The starting design is a 79-residue helical minibinder directed at a helix-turn-helix transcriptional regulator from Gammaproteobacteria.

Target sequence: MSLNRGRRIRKAMGQRHINKHYALAAAMGVSESAVSRWCQGGPMTLANVITLCEYLDVSADWLLLGRGGMEQHRQPTPWPAELPFPDLCDRARAHLMRVLQDPASGY

Starting binder: PPPGGWSEEELEGLRRELRRNIRRVLRAYGLPVDRERERLVVEKAVEFLSEVSPRSARRLVPVLTATLEEYVREEKAAA

This is the structural model for those sequences.
């Protein structure tokens, strides 16, 4: 049981504006209860840890061990003028929400 | 040089992943797959993703999938 790992998962989710366990679960193809267990420090498979770090764009050292910063793994992007990834997340979320709220494309 | 220079293979990979994720979300909520709406949502998502680096775009796919899940869940709750 790793309560600190669970806390870091919740922190990363919040910073990426993924505020619901079911939303992360859908993105990863796992059950909502699995995400809830992880957020409480429950066990994770290595495959799920890897996917979670890739999905949330966070350092595995930080997620698993609390070592370094959340985004310590990042490297300079080769694309000029590209925004930091957290800002891209904000823009991507806002863009898709506008598309979904358009009556022509809503579900 | 890569700005705006996405390969067709990269774009198709994004489309496949987005379609897969959309269908997974819809199935989880018992909603039918509407291929025309799916195509529209995928096209608009790719439109945004093609304006960023391929690496960032692939990392944003899960963010977009989570956004769809939130939308679908909130719409069902409001109905």
């Amino acid at each position: 049981m790793s309560l600190n790992r669970g806390r870091r998962i919740r922190k990363a989710m919040g910073q990426r504006h993924i505020n619901k366990h079911y939303a992360l679960a859908a993105a990863m193809g796992v059950s909502e209860s699995a995400v809830s267990r992880w957020c409480q420090g429950g066990p994770m498979t290595l495959a799920n840890v890897i996917t979670l770090c890739e999905y949330l764009d966070v350092s595995a050292d930080w997620l698993l061990l609390g070592r370094g910063g959340m985004e310590q793994h990042r490297q300079p992007t080769p694309w000029p003028a590209e925004l930091p990834f957290p800002d891209l997340c904000d823009r991507a979320r806002a863009h898709l929400m506008r598309v979904l709220q358009d009556p022509a494309s809503g579900y | 040089p890569p700005p705006g220079g996405w390969s067709e293979e990269e774009l198709e990979g994004l489309r496949r992943e987005l379609r897969r994720n959309i269908r997974r979300v819809l199935r989880a909520y018992g909603l039918p797959v509407d291929r025309e709406r799916e195509r529209l949502v995928v096209e608009k998502a790719v439109e945004f993703l093609s304006e960023v680096s391929p690496r960032s775009a692939r990392r944003l796919v899960p963010v977009l999938t989570a956004t769809l899940e939130e939308y679908v869940r909130e719409e069902k709750a409001a109905a």

All structures and binding effects described here are computed predictions, not measurements.

The binder lays its second and third helices along the target's C-terminal helical region. Binder residues F48, L60, L64, L68 and Y71 cover a largely nonpolar strip running from target F85 to L100. At one end, binder S53 and S56 hydrogen-bond to target E82. At the other, binder L26, R37 and E38 gather around the target's terminal Y107. Each candidate is built on, and compared with, the best design so far, called the reference. All replacements are in the binder.

## Candidate 1: E70A+R73H

With E70A+R73H in place, the binder is predicted to match the reference. Neither helix 3 position keeps a steady contact with the target before or after replacement, which probably explains why their charges matter so little here. The starting design remains the reference.

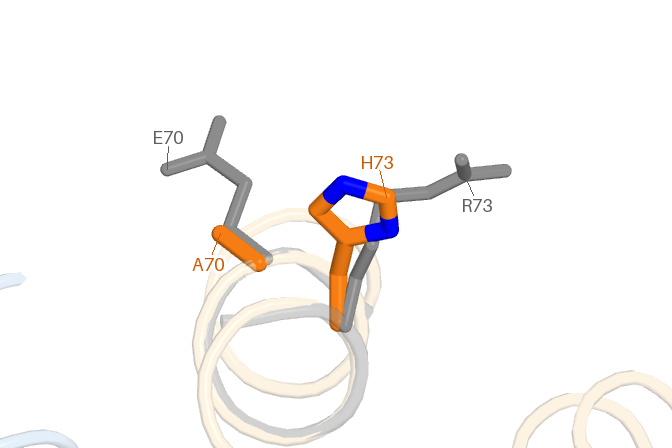
E70A+R73H is shown with old side chains in gray and new ones in orange; target residues, blue in other close-ups, are too distant to be drawn. These views use one predicted model apiece and draw its polar contacts as dashes; the text follows the consensus of the predictions, so the two can differ.

## Candidate 2: L26Q+D34E+L60M

Variant L26Q+D34E+L60M is modelled as a compromised binder. In the reference, L26 in helix 1 rests against target Y107, loop residue D34 grazes the same tyrosine, and L60 in helix 3 nestles among target F85, L88 and C89. The candidate cannot be placed reliably on the target. Disturbing either leucine's packing could be responsible, but the effects cannot be separated. The replacements are dropped.

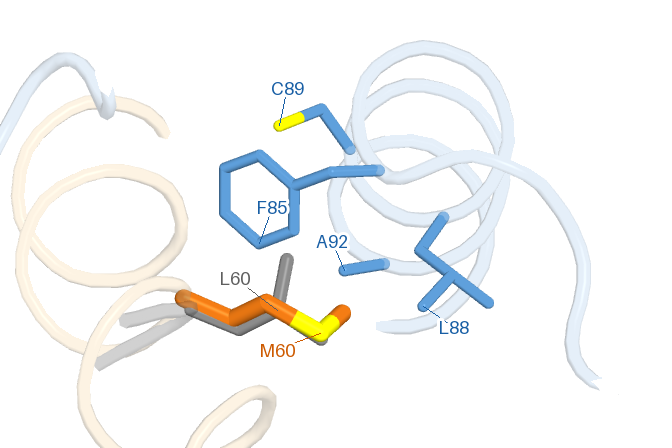
L60M is overlaid on the earlier pose beside target F85, L88, C89 and A92.

## Candidate 3: E38A+V41G+L64Y

E38A+V41G+L64Y is expected to make the design bind the target worse. Beforehand, helix 2 offers a backbone hydrogen bond from E38 to target Y107 and light contacts from V41, while L64 in helix 3 lies against target A92 and L96. No dependable pose emerges afterward. Glycine may loosen the helix, or tyrosine may crowd the nonpolar strip. The reference stands.

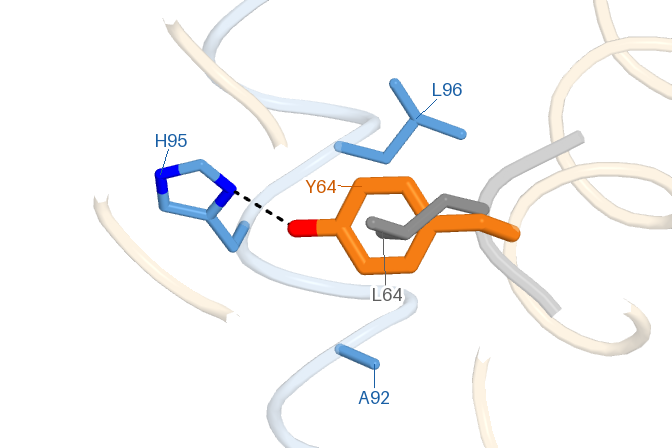
L64Y is shown with target A92, H95 and L96.

## Candidate 4: L64M

With L64M in place, the modelled binder appears to outbind the reference. Methionine meets the same target residues as leucine, A92 and L96, so no new partner explains the gain. Its unbranched, flexible side chain may simply fit this surface more closely while remaining nonpolar. L64M is carried forward.

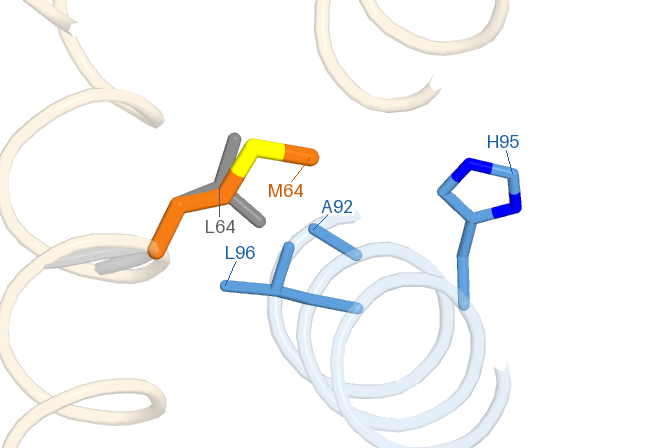
L64M is shown in the new pose with target A92, H95 and L96.

## Candidate 5: R37Y

Variant R37Y behaves in the prediction as a severely compromised binder. The helix 2 arginine hydrogen-bonds to the backbone of target G106 and lies along G106 and Y107, whereas the tyrosine variant has no trustworthy pose. A rigid, neutral ring may be a poor substitute for a long, positive side chain beside the target's C-terminus. R37 stays.

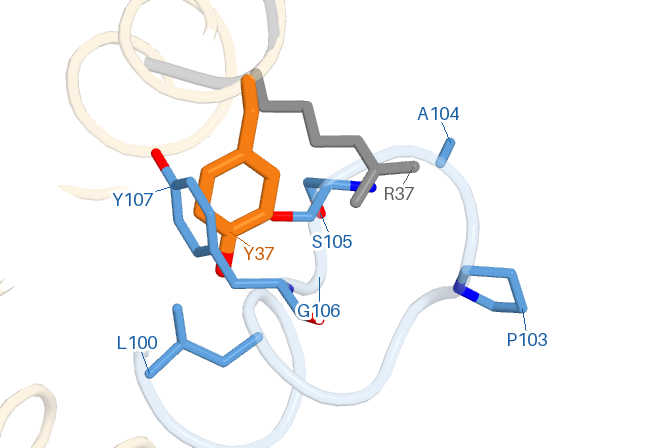
R37Y is overlaid on the earlier pose near target L100 and P103 through Y107.

## Candidate 6: F48W+S56I

F48W+S56I is computed to weaken binding. In the reference, F48 in helix 2 covers target R91, A92 and H95, and S56 in helix 3 hydrogen-bonds to target E82. The candidate's placement is uncertain. Isoleucine has no hydroxyl to offer the glutamate, and tryptophan may be too large for its site, so either could contribute. Neither is kept.

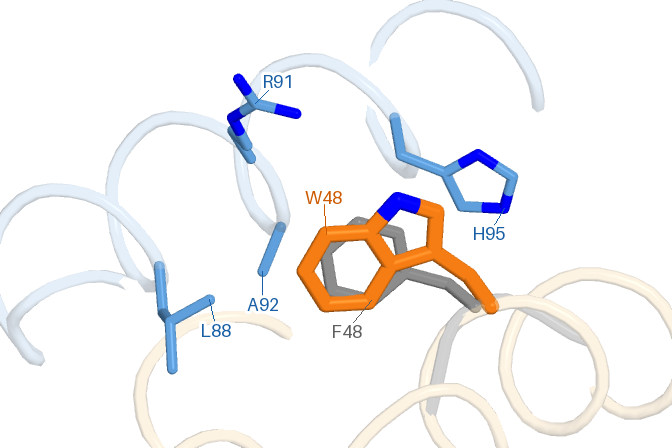
F48W is overlaid on the earlier pose with target L88, R91, A92 and H95.

## Candidate 7: E38V

With E38V in place, predicted binding is about level with the reference. The hydrogen bond from this helix 2 position's backbone to target Y107 gives way to a glancing contact. Apparently neither that bond nor the negative charge contributes much. The reference retains E38.

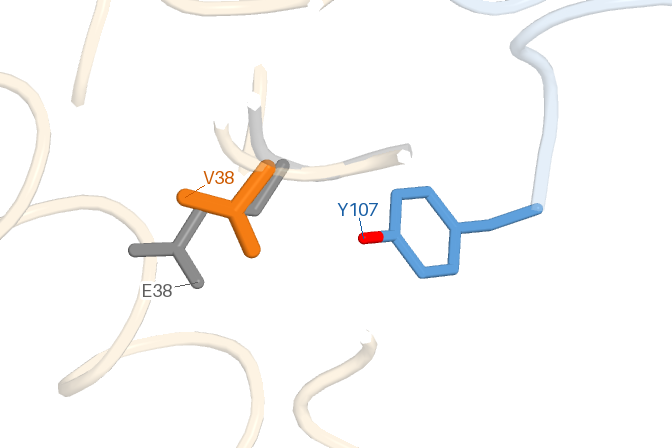
E38V is shown beside target Y107.

## Candidate 8: L26F+V52F+A66E

Variant L26F+V52F+A66E is modelled as an improved binder. Loop residue V52 only brushes the target in the reference, but the larger F52 presses against target E82 and L88. In helix 3, E66 reaches target N19, K20 and A23, where alanine had no steady partner. In helix 1, F26 gives up leucine's contact with target Y107.

The pose also shifts. Binder E17 gains a hydrogen bond to target Y55, and binder R20 to the backbone of target A27. Meanwhile, binder R37 loses its bond to target G106, and binder E70 loses a salt bridge that the reference makes with target R93. Engaging the target's N-terminal portion may outweigh these losses, though no single replacement can take the credit. All three are carried forward.

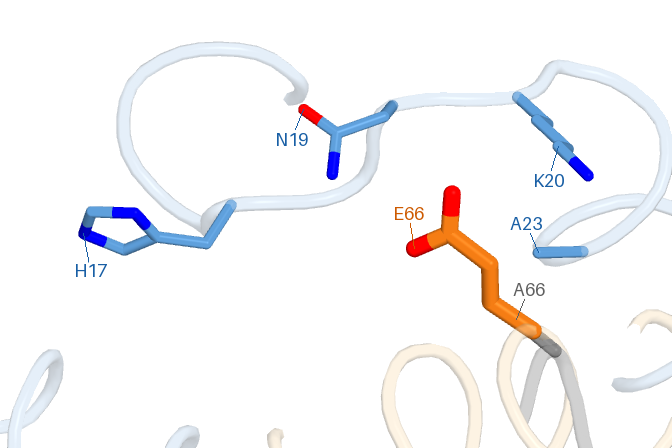
A66E is shown in the new pose with target H17, N19, K20 and A23.

## Candidate 9: R20Q+V61E+P62A

R20Q+V61E+P62A is predicted to make the design bind far worse. In the reference, binder R20 bonds to the backbone of target A27. In helix 3, V61 leans on target Y55, and P62 fits among target I18, L24, A27 and Y55. All three positions disengage, the pose shifts, and binder E17 leaves target Y55. This suggests that the patch matters, and that adding charge while trimming nonpolar surface suits it poorly. The candidate is discarded.

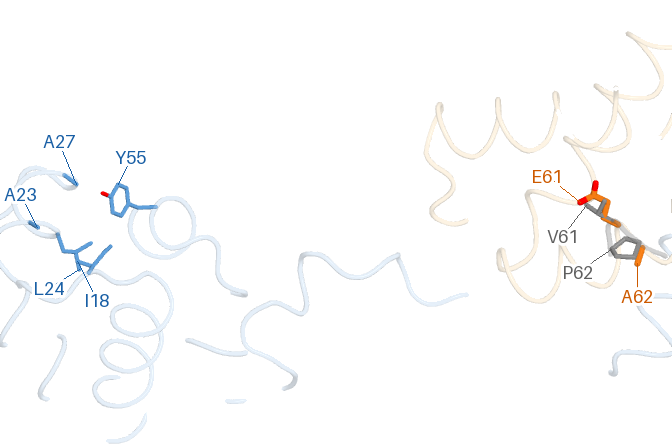
V61E+P62A is shown with target I18, A23, L24, A27 and Y55.

## Candidate 10: R37I+S50N

With R37I+S50N in place, the binder is expected to fall far below the reference. Both positions lie in helix 2, where R37 now rests on target P103 and S50 skims target W79. The candidate yields no reliable pose, and these modest contacts do not explain so large a loss. The result with R37Y points toward the arginine, although S50N may contribute. Both replacements are dropped.

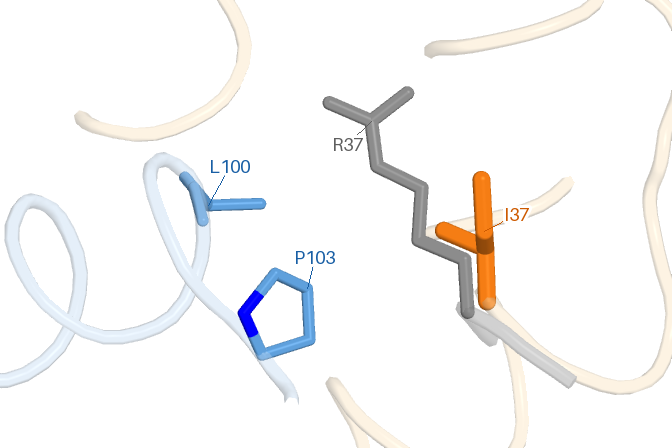
R37I is overlaid on the earlier pose near target L100 and P103.

## Candidate 11: R59Y+L68D

Variant R59Y+L68D is computed to be a much poorer binder. In helix 3, R59 forms a salt bridge with target D57 and contacts target F85, despite lying near the target's positive R16 and R74. Binder L68 meets target L100. The new contacts cannot be assigned with confidence, but tyrosine cannot supply the salt bridge, and aspartate would bring charge to a nonpolar surface. Either could be costly, and neither is adopted.

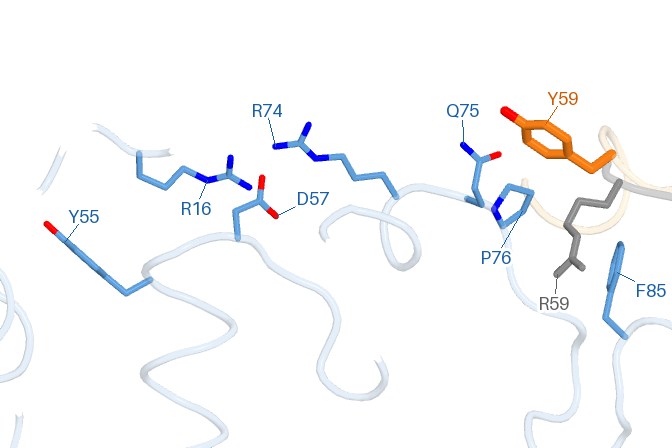
R59Y is shown with target residues including R16, D57, R74 and F85.

## Candidate 12: E17K+K44N+R59H

E17K+K44N+R59H makes predicted binding far worse. In the reference, E17 in helix 1 bonds to target Y55, and binder R59 pairs with target D57. K44 in helix 2 lies across target V99 and hydrogen-bonds to target H95 and the backbone of target P103 and S105. No credible pose is found for the candidate. Reversing one charge and shortening two long, positive side chains plausibly disrupts these polar links. The reference is unchanged.

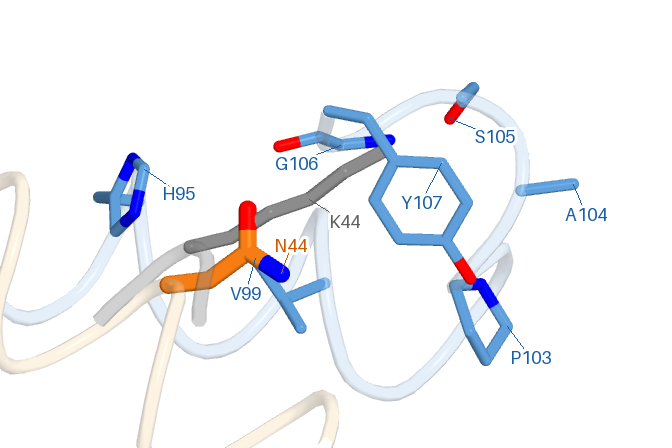
K44N is shown with target H95, V99 and P103 through Y107.

## Candidate 13: R24Y+T67I

With R24Y+T67I in place, the binder is predicted to outbind the reference. Position 24 in helix 1 keeps target A26 and trades target G29 for Y22, bringing aromatic side chains together. Position 67 in helix 3 keeps target L96 and trades target M97 for R93. Salt bridges form from binder R55 to target D57 and from binder E70 to target R93, while binder L40 and V41 lose some packing near the target's tail. Better nonpolar coverage may explain the gain, though neither replacement is tested alone. Both are carried forward.

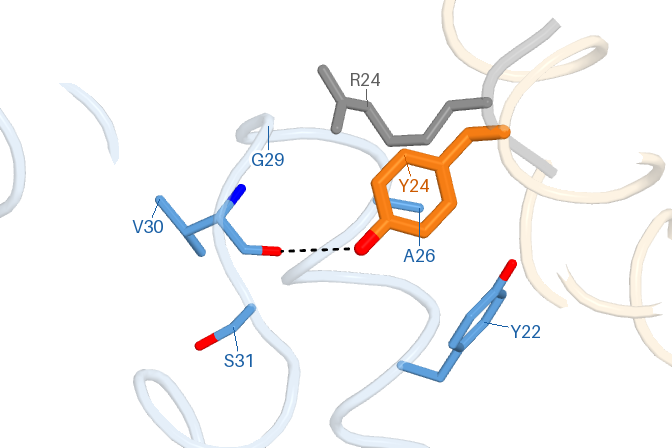
R24Y is shown with target Y22, A26, G29, V30 and S31.

## Candidate 14: A45D

Variant A45D is modelled as a weaker binder. The helix 2 alanine makes only faint contact with target H95, whereas aspartate hydrogen-bonds to it. However, the backbone bond from binder K44 to that histidine disappears, as does the salt bridge from binder R58 to target E54. The new bond, even with added packing by binder P2, may not repay these losses and the cost of stripping water from a carboxylate. A45 stays.

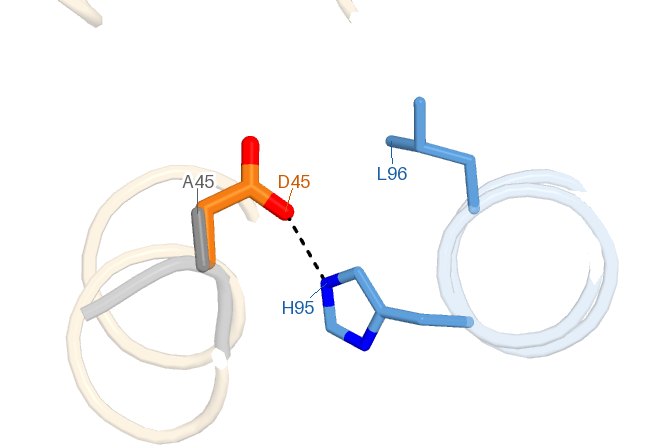
A45D is shown beside target H95 and L96.

## Candidate 15: A45D+E75R

A45D+E75R is expected to make the design bind worse. R75 in helix 3 reaches target Y107, where glutamate had no steady contact. Binder D45 again bonds to target H95, and binder K44 again loses its bond there. The repeated pattern suggests that aspartate is the liability and that extra contact with the target's tail does not offset it. The pair is dropped.

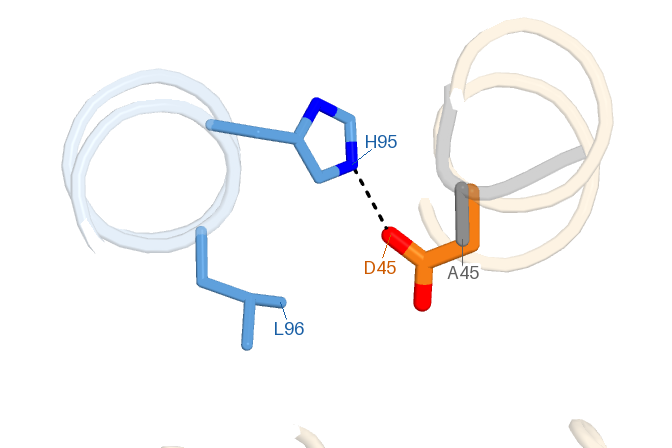
The A45D replacement of this pair is shown with target H95 and L96.

## Candidate 16: L60I

With L60I in place, the modelled binder greatly underperforms the reference. Leucine contacts target F85, L88 and C89, but isoleucine retains only L88. Nearby, binder S53 loses a hydrogen bond to target E82, binder V63 leaves target F85, and binder M64 leaves target A92. Since the two side chains are isomers, shape is the likely cause: branching nearer the backbone seems to spoil the seating of helix 3. L60 stays.

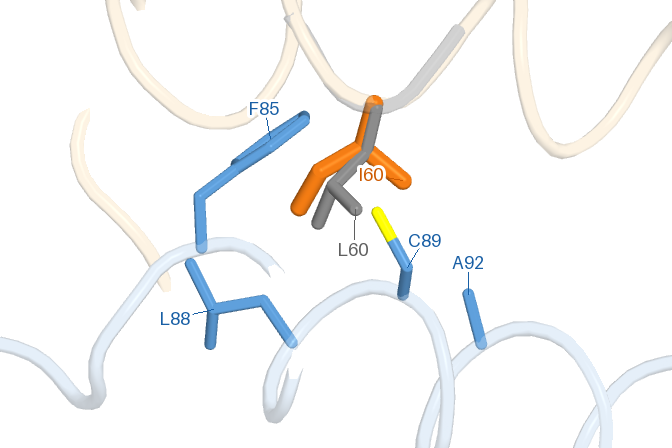
L60I is shown with target F85, L88, C89 and A92.

## What the target favors

The best design is candidate 13, which carries R24Y+L26F+V52F+L64M+A66E+T67I and is predicted to bind far better than the starting design.

Final binder: PPPGGWSEEELEGLRRELRRNIRYVFRAYGLPVDRERERLVVEKAVEFLSEFSPRSARRLVPVMTEILEEYVREEKAAA

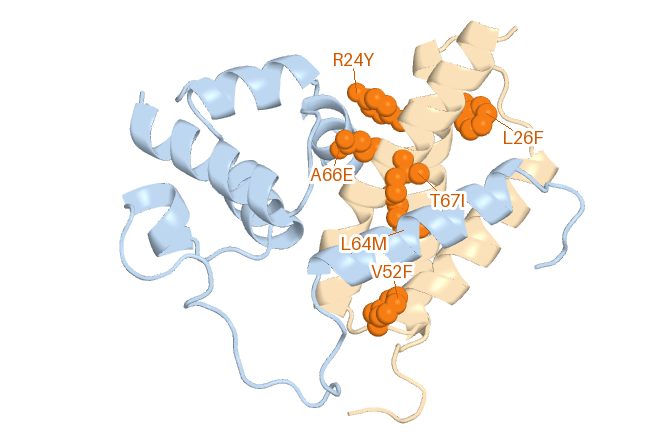
The final complex shows the target in pale blue and the binder in pale orange, with side chains that differ from the start as orange spheres.

The predictions favor a closely fitted nonpolar face along the target's F85 to L100 strip, supplied by binder F48, F52, L60, M64, I67, L68 and Y71. The clearest evidence, from single replacements, supports leucine over isoleucine at 60 and methionine over leucine at 64. They also favor reaching a second patch, with binder V61 and P62 against target Y55 and an aromatic residue at binder position 24 beside target Y22, although this evidence comes from grouped replacements.

Around these patches, the favored design pairs polar groups: binder S53 and S56 with target E82, binder R55 and R59 with target D57, binder E17 with target Y55, binder E66 with target N19 and K20, and the backbone of binder K44 with target H95. Arginine is preferred at binder position 37, even though the final contacts do not show why.

The predictions argue against aspartate at binder position 45 and, less directly, against acidic residues at 61 or 68 and larger rings at 48 or 64. Overall, they favor preserving side-chain fit and existing polar partners over adding a hydrogen bond that displaces others.